The target, a bacterial Sel1 repeat family protein: MPHNLAALFYSPDGIAPDQGLWITTMTQASIAGSARASFILAEHYHKTDPIQAAEFLEKAKEQNYEKFDHRFYQEIVALRERMGG

The starting binder, a nanobody: QVQLQESGGGLVQAGSSLRLACAATGSFLYILPMGWYRQAPGKQRGMVAIIYPGGSAFYADSVKGRFTISRDNAKNTVYLQMNSLKPEDTATYYCHANVLYNAGGGIVEYDYWGQGTQVTVSS

The site was largely helical. It included a hydrophobic patch (target W22, M26, A29, F39 and I40), charged residues (R36, E43 and E75) and a loop carrying L8, F9 and Y10. The nanobody's CDR1 lay against the loop and the patch, CDR2 hydrogen-bonded to the charged residues, and CDR3 reached target A29 and S34.

Numbering runs sequentially along each chain and follows no antibody scheme, and all substitutions were in the binder. Every structure and outcome here was a computational prediction, with nothing measured in an assay. Each mutant was built on and compared with the incumbent, the best design up to that point.

## Mutant 1: F58I

F58I ranked worse than the starting design. In CDR2, the F58 ring had rested against target F39 and E75. The mutant could not be placed reliably, so its contacts were unknown, but isoleucine may have been a poor replacement for a flat ring facing an aromatic partner.

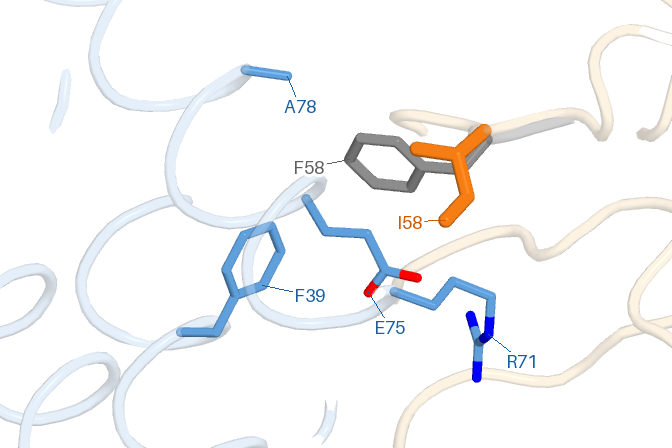
F58I overlaid on the earlier pose, with the old side chain gray, the new one orange, and target F39, R71, E75 and A78 blue. Only one of the repeated predictions is pictured each time, with dashes for its possible hydrogen bonds; the description keeps to bonds found in a majority of the models.

## Mutant 2: L32I, G55S, E109Q

With L32I, G55S and E109Q, the modelled interface deteriorated sharply. Binder L32 had packed against target M26 and I40, G55 had grazed target E43, and E109 had hydrogen-bonded to target S34. No dependable pose emerged. Altered branching at 32, lost flexibility at 55 or lost charge at 109 could each have contributed.

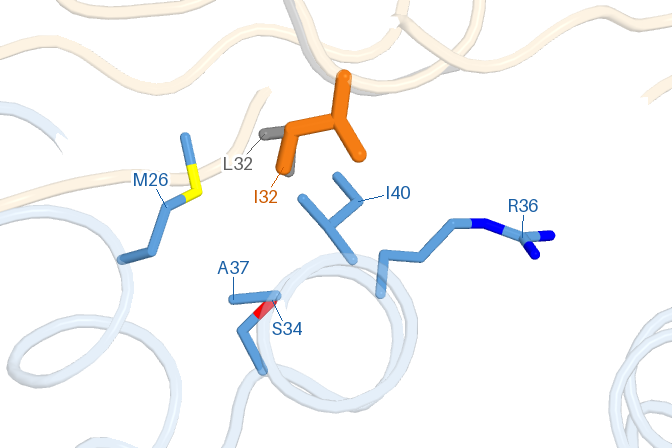
L32I overlaid on the earlier pose, near target M26, R36 and I40.

## Mutant 3: L29R, Y30F, G54L

The combination of L29R, Y30F and G54L scored above the start and became the incumbent. In CDR1, L29 had only brushed target A7 and T25, whereas R29 hydrogen-bonded to T25. F30 kept the tyrosine's contacts with target W22 and M26 and exchanged T25 for Y10. In CDR2, the glycine's backbone hydrogen bond to target E43 gave way to leucine packing against E43 and H44.

The pose shifted, and binder M34, R71 and N73 lost contact with target F9. Burying more nonpolar surface may have helped, but no single substitution could be credited.

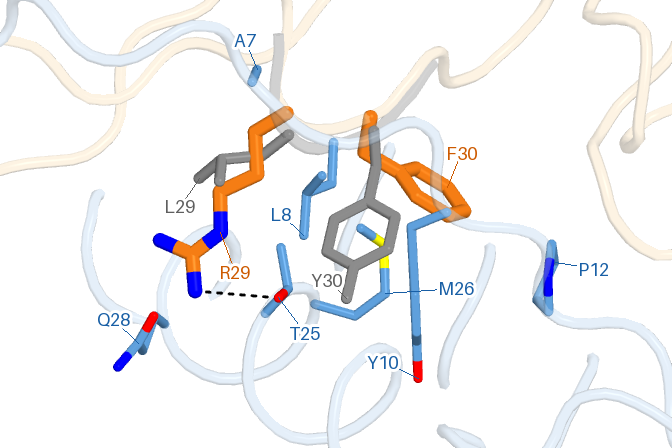
Y30F and L29R, with target Y10, T25 and M26.

## Mutant 4: L54I

L54I scored far below the new incumbent. Leucine had lain against target E43 and H44, while its isomer gave no trustworthy pose. Isoleucine branches at the β-carbon, next to the backbone, which may have crowded a position originally held by glycine.

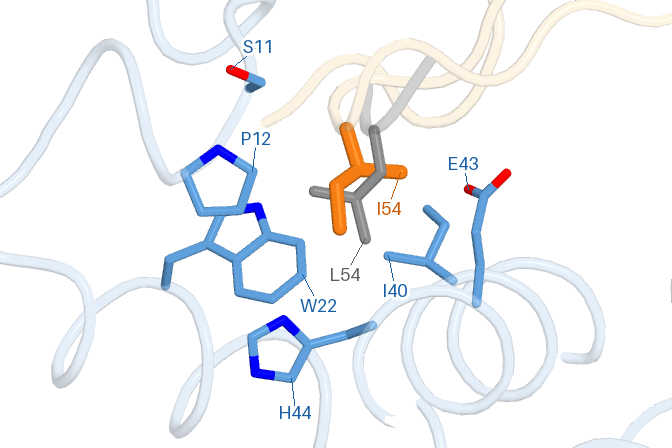
L54I, with target W22, I40, E43 and H44.

## Mutant 5: R29L, L54G, N102D

Two reversions, R29L and L54G, together with N102D ranked worse. Position 29 traded its hydrogen bond to target T25 for packing against N4. G54 recovered its backbone bond to target E43 but lacked the leucine's packing. In CDR3, position 102 went from no stable contact to a faint one with target P2. The result suggested that a reverted residue mattered, although the added charge might also have hurt.

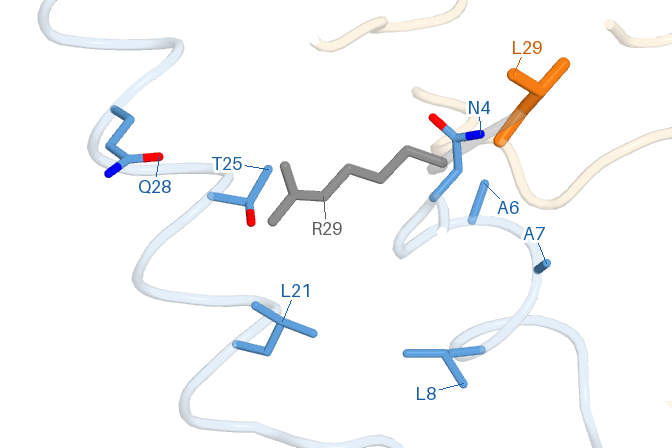
R29L, with target N4, L21 and T25.

## Mutant 6: L54G, L100F, N102D

L54G, L100F and N102D made the modelled interface deteriorate greatly. Binder L54 had contacted target E43 and H44, L100 had sat against target A29, and N102 had lacked a steady partner. The new pose was uncertain. Two substitutions were shared with mutant 5, so the bulky F100 was a suspect for the larger drop, though the two mutants also differed at 29.

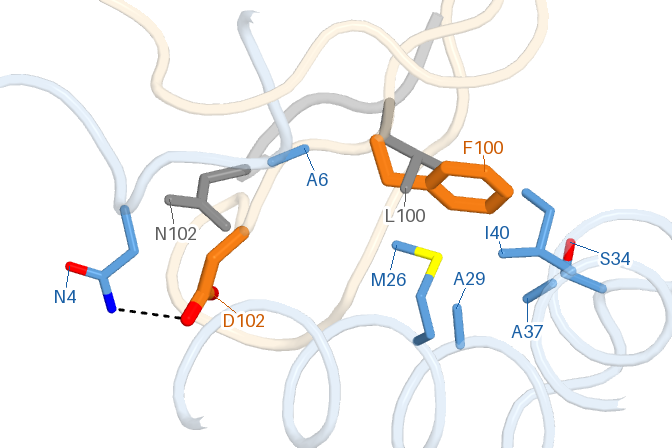
L100F and N102D, with target N4, M26 and A29.

## Mutant 7: I50H

The modelled interface improved with I50H, which was carried forward. In CDR2, I50 had simply packed against target E75. Histidine kept that contact and added a hydrogen bond, while binder Y52 lost its packing against target R36. Giving the carboxylate a polar partner in place of a hydrocarbon probably outweighed that loss.

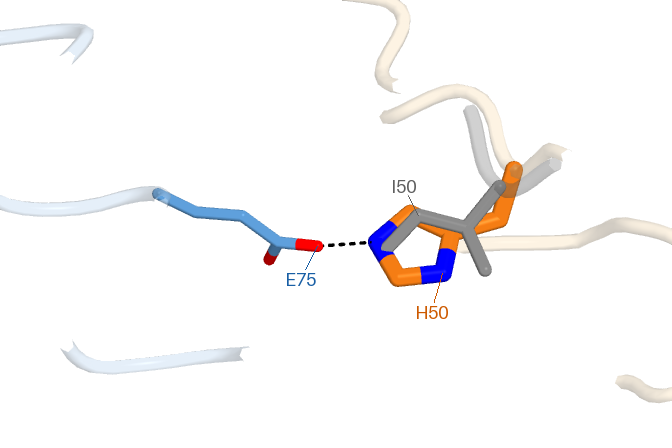
I50H beside target E75.

## Mutant 8: Y59N

Y59N ranked about level with the incumbent and was not kept. Neither side chain at this CDR2 position touched the target consistently, which probably explained the tolerance. A contact between binder F28 and target S11 disappeared at no evident cost.

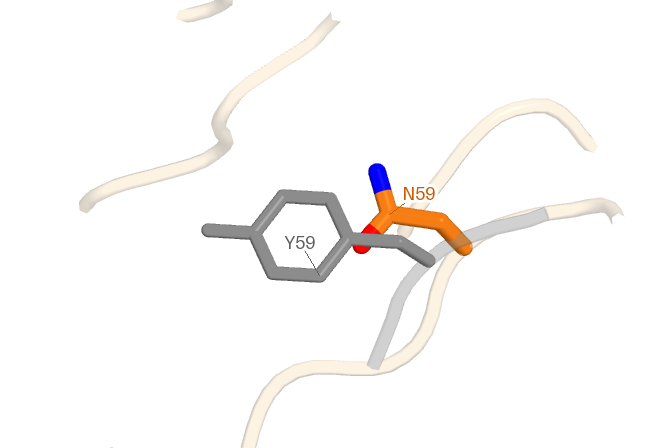
Y59N, with no target residue close enough to draw.

## Mutant 9: P53I, N98D, L100F

The mutant carrying P53I, N98D and L100F ranked far worse. Binder P53 had packed against target L8 and I40, N98 against target R36, and L100 against target A29, but their replacements could not be located with confidence. L100F had now appeared in two large drops, although losing the proline's constraint on CDR2 or adding a charge at 98 could also have been responsible.

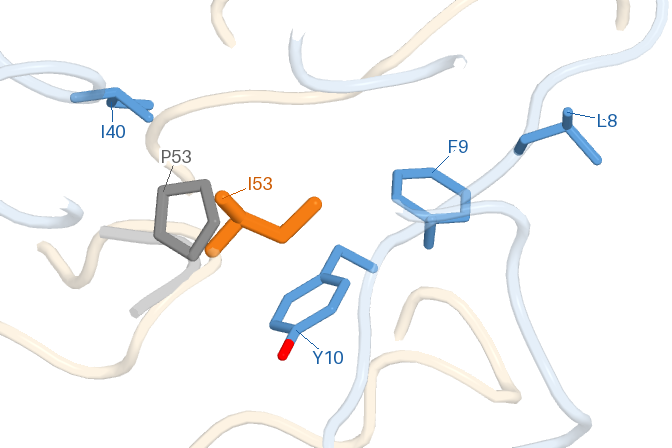
P53I, with target L8, F9, Y10 and I40.

## Mutant 10: E109Q

On its own, E109Q scored far below the incumbent. This CDR3 glutamate had formed a hydrogen bond with target S34 and a salt bridge with target R36, and without it the prediction found no convincing pose. Glutamine has nearly the same shape and can still hydrogen-bond, so the negative charge was probably what mattered.

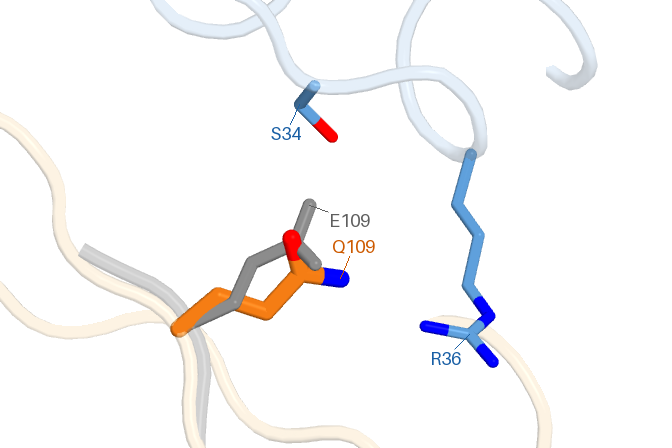
E109Q overlaid on the earlier pose, beside target S34 and R36.

## Mutant 11: R29T

R29T left the ranking essentially unchanged, and the incumbent stayed. By this stage binder R29 packed against target T25 without the earlier hydrogen bond, and threonine only skimmed T25. Neither the length nor the charge of arginine seemed important there.

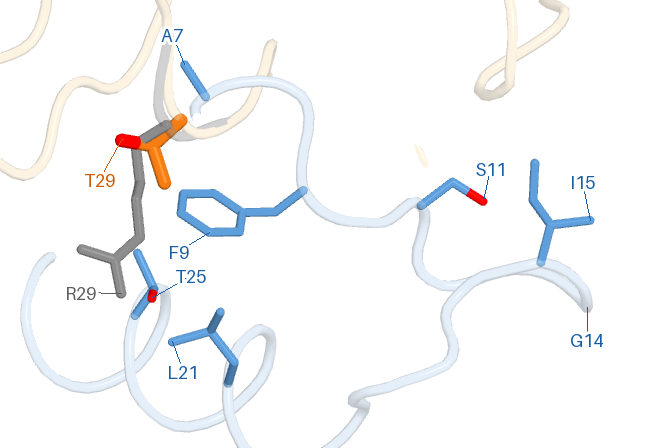
R29T, with target A7, L21 and T25.

## Mutant 12: F58L

F58L ranked far worse. Leucine retained the contact with target E75 but lost the one with F39. Elsewhere, binder Y52 gained packing against target E75, and L54 parted from target L5. Two aliphatic replacements had now fallen short at 58, suggesting that target F39 favored an aromatic neighbor over a merely hydrophobic one.

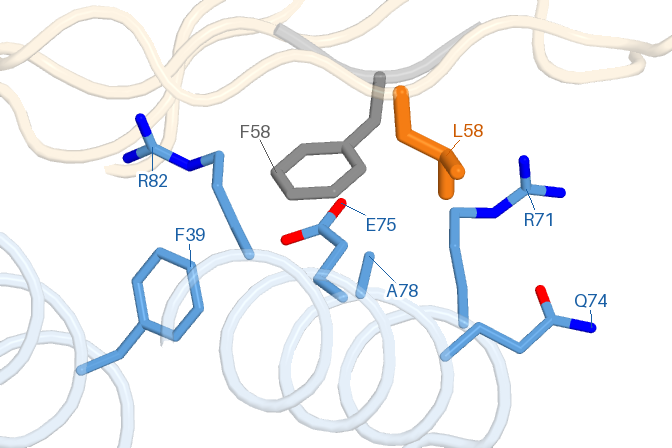
F58L, with target F39, E75 and A78.

## Mutant 13: L54I

L54I, now in the presence of H50, again scored far below the incumbent. Leucine had contacted target L5, E43 and H44. Isoleucine kept the latter two but met W22 in place of L5, and the pose shifted. The side chains are equal in size, so the shift pointed to a problem of shape.

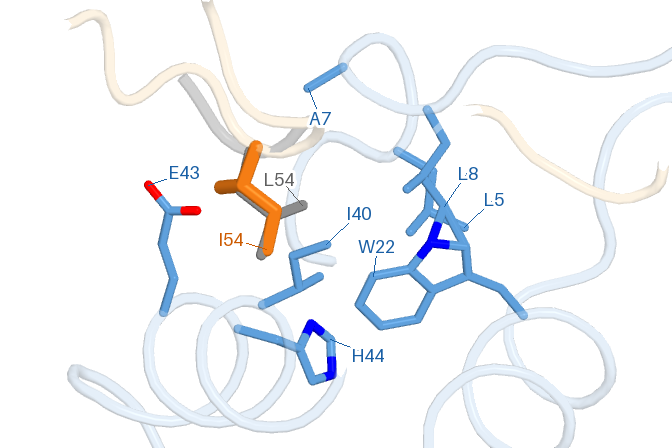
L54I, with target L5, W22, E43 and H44.

## Mutant 14: L54V

The modelled interface also deteriorated steeply with L54V. Like isoleucine, valine touched target W22, E43 and H44 and missed L5. Binder Y52 gained packing against target E75, while F28 lost target S11. Since a smaller side chain brought no relief, the β-branch common to valine and isoleucine was a likely cause.

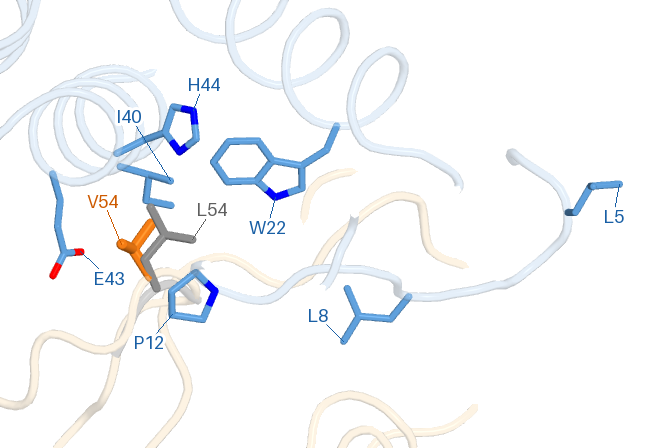
L54V, with target L5, W22, E43 and H44.

## Mutant 15: P33E

P33E ranked better and gave a new incumbent. The CDR1 proline had packed against target R36, and glutamate preserved that contact while adding a salt bridge. R36 thus had two acidic partners, binder E33 and E109. Neighboring binder residues also gained contacts: F30 with target L21, I31 with target L8, and L32 with R36. Charge pairing was the simplest explanation, though removing the proline may also have let the loop settle closer.

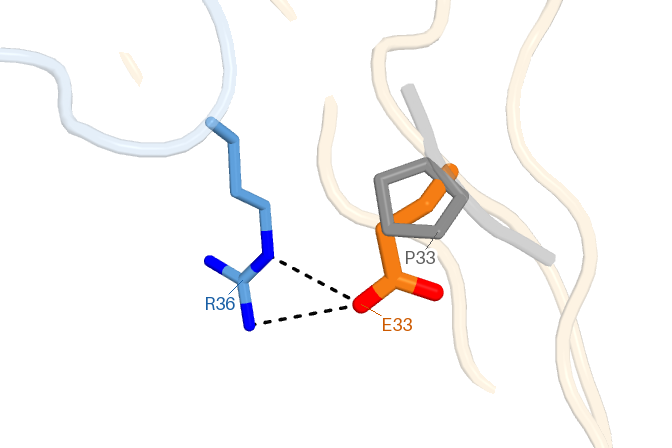
P33E beside target R36.

## Mutant 16: L32P, P53G, N98V

Together, L32P, P53G and N98V scored below the incumbent. Binder L32 had packed against target M26, R36 and I40, and P53 against target F9 and I40. Their smaller replacements made only glancing contacts, while V98 still touched R36.

In the shifted pose, binder E33 formed a salt bridge with target R71, and H50 packed against that same arginine. Binder L54 exchanged target E43 for I40, and I31 and M34 both lost target L8. The new contacts apparently did not make up for thinner hydrophobic packing.

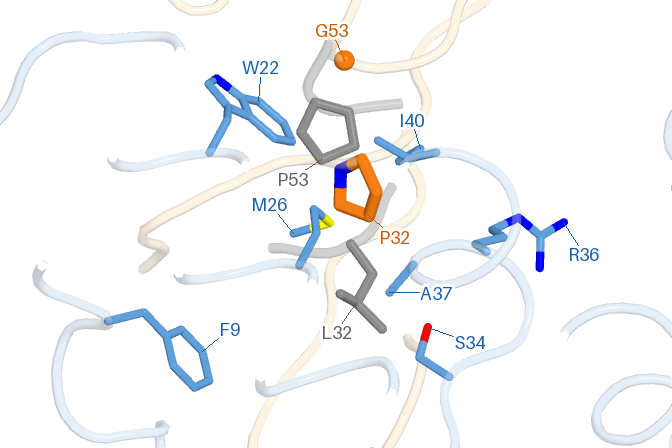
L32P and P53G, with target F9, W22, M26 and I40.

## Mutant 17: L32F, Y52F, N98Q

A large deterioration of the modelled interface followed L32F, Y52F and N98Q. All three original residues had touched target R36, and Y52 had also packed against target F39 and I40 and hydrogen-bonded to E75. No reliable pose was obtained. Removing the tyrosine hydroxyl or crowding R36 with larger neighbors might have been responsible, but the effects could not be separated.

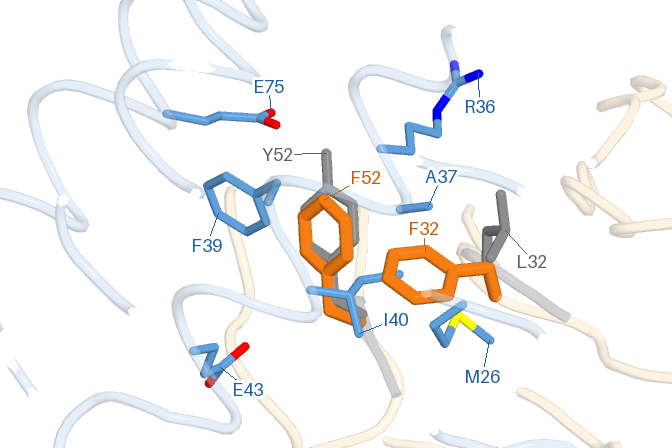
Y52F and L32F overlaid on the earlier pose, with target M26, R36, I40 and E75.

## Mutant 18: R29L

R29L alone scored on a par with the incumbent, so arginine stayed. By now R29 made only light contact with target A6, L21 and T25. Leucine packed against target L5, and binder M34 lost target L8. This tolerance hinted that the decline in mutant 5 came from L54G or N102D, although the background had since changed.

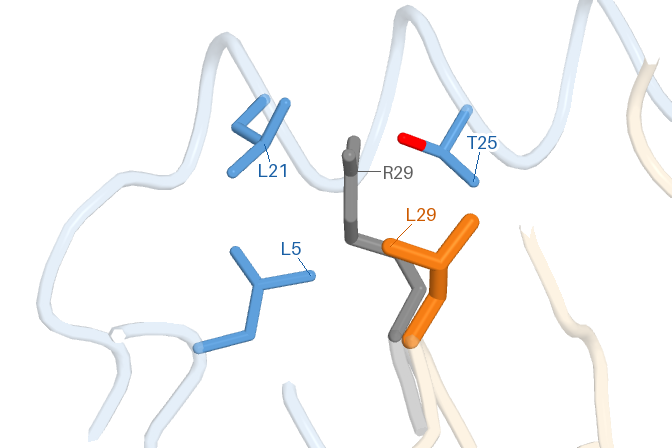
R29L, with target L5, L21 and T25.

## Mutant 19: L32F, E33N, P53R

L32F with E33N and P53R ranked far worse, and the mutant's placement was unresolved. Neutral asparagine could not reproduce E33's salt bridge with target R36. Arginine put a long, charged chain where proline had met target F9 and I40, and phenylalanine added bulk where leucine had fitted against target M26, R36 and I40. Any of these could have contributed.

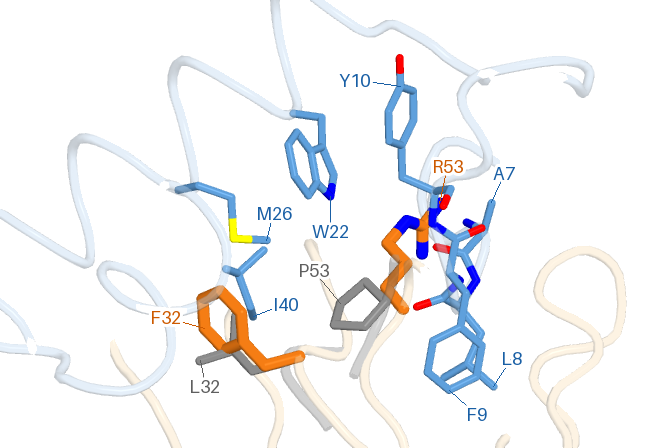
L32F and P53R overlaid on the earlier pose, with target F9, W22, M26 and I40.

## The final design and the target's preferences

The best design was mutant 15, carrying L29R, Y30F, P33E, I50H and G54L. It ranked far better than the start, and its interface was predicted with confidence.

Its sequence: QVQLQESGGGLVQAGSSLRLACAATGSFRFILEMGWYRQAPGKQRGMVAHIYPLGSAFYADSVKGRFTISRDNAKNTVYLQMNSLKPEDTATYYCHANVLYNAGGGIVEYDYWGQGTQVTVSS

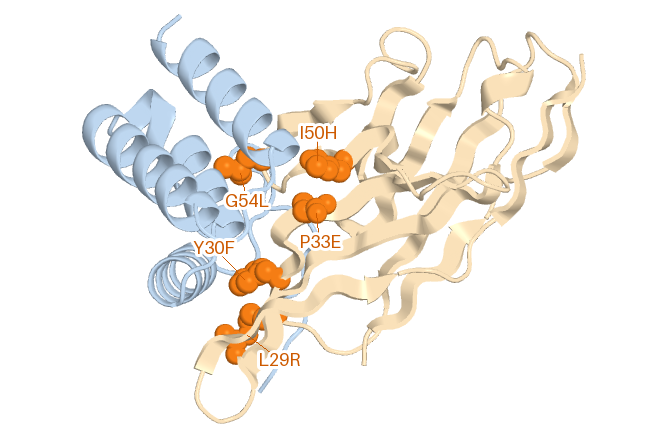
The final complex, with the target pale blue, the binder pale orange and side chains that differ from the start as orange spheres.

The predictions favored binders that gave the target's charged residues complementary partners. Target R36 was best served by glutamates at binder positions 33 and 109, each supported by a single substitution. Target E75 favored a hydrogen-bonding histidine at 50 and also bonded to binder Y52, while binder S56 hydrogen-bonded to target E43 and R82.

In the packing contacts, shape appeared to matter as much as hydrophobicity. The predictions favored an aromatic ring at binder 58 against target F39, and leucine at 54 against target E43 and H44. Binder F30, L32, P53 and L100 covered the patch formed by target W22, M26, A29 and I40, though these positions were changed only in combination. Binder positions 29 and 59 tolerated the replacements tried alone.

The predictions argued against neutralizing binder 109, placing a β-branched residue at 54, or replacing the ring at 58 with an aliphatic chain. More tentatively, they disfavored reshaping L32 or P53 and enlarging L100.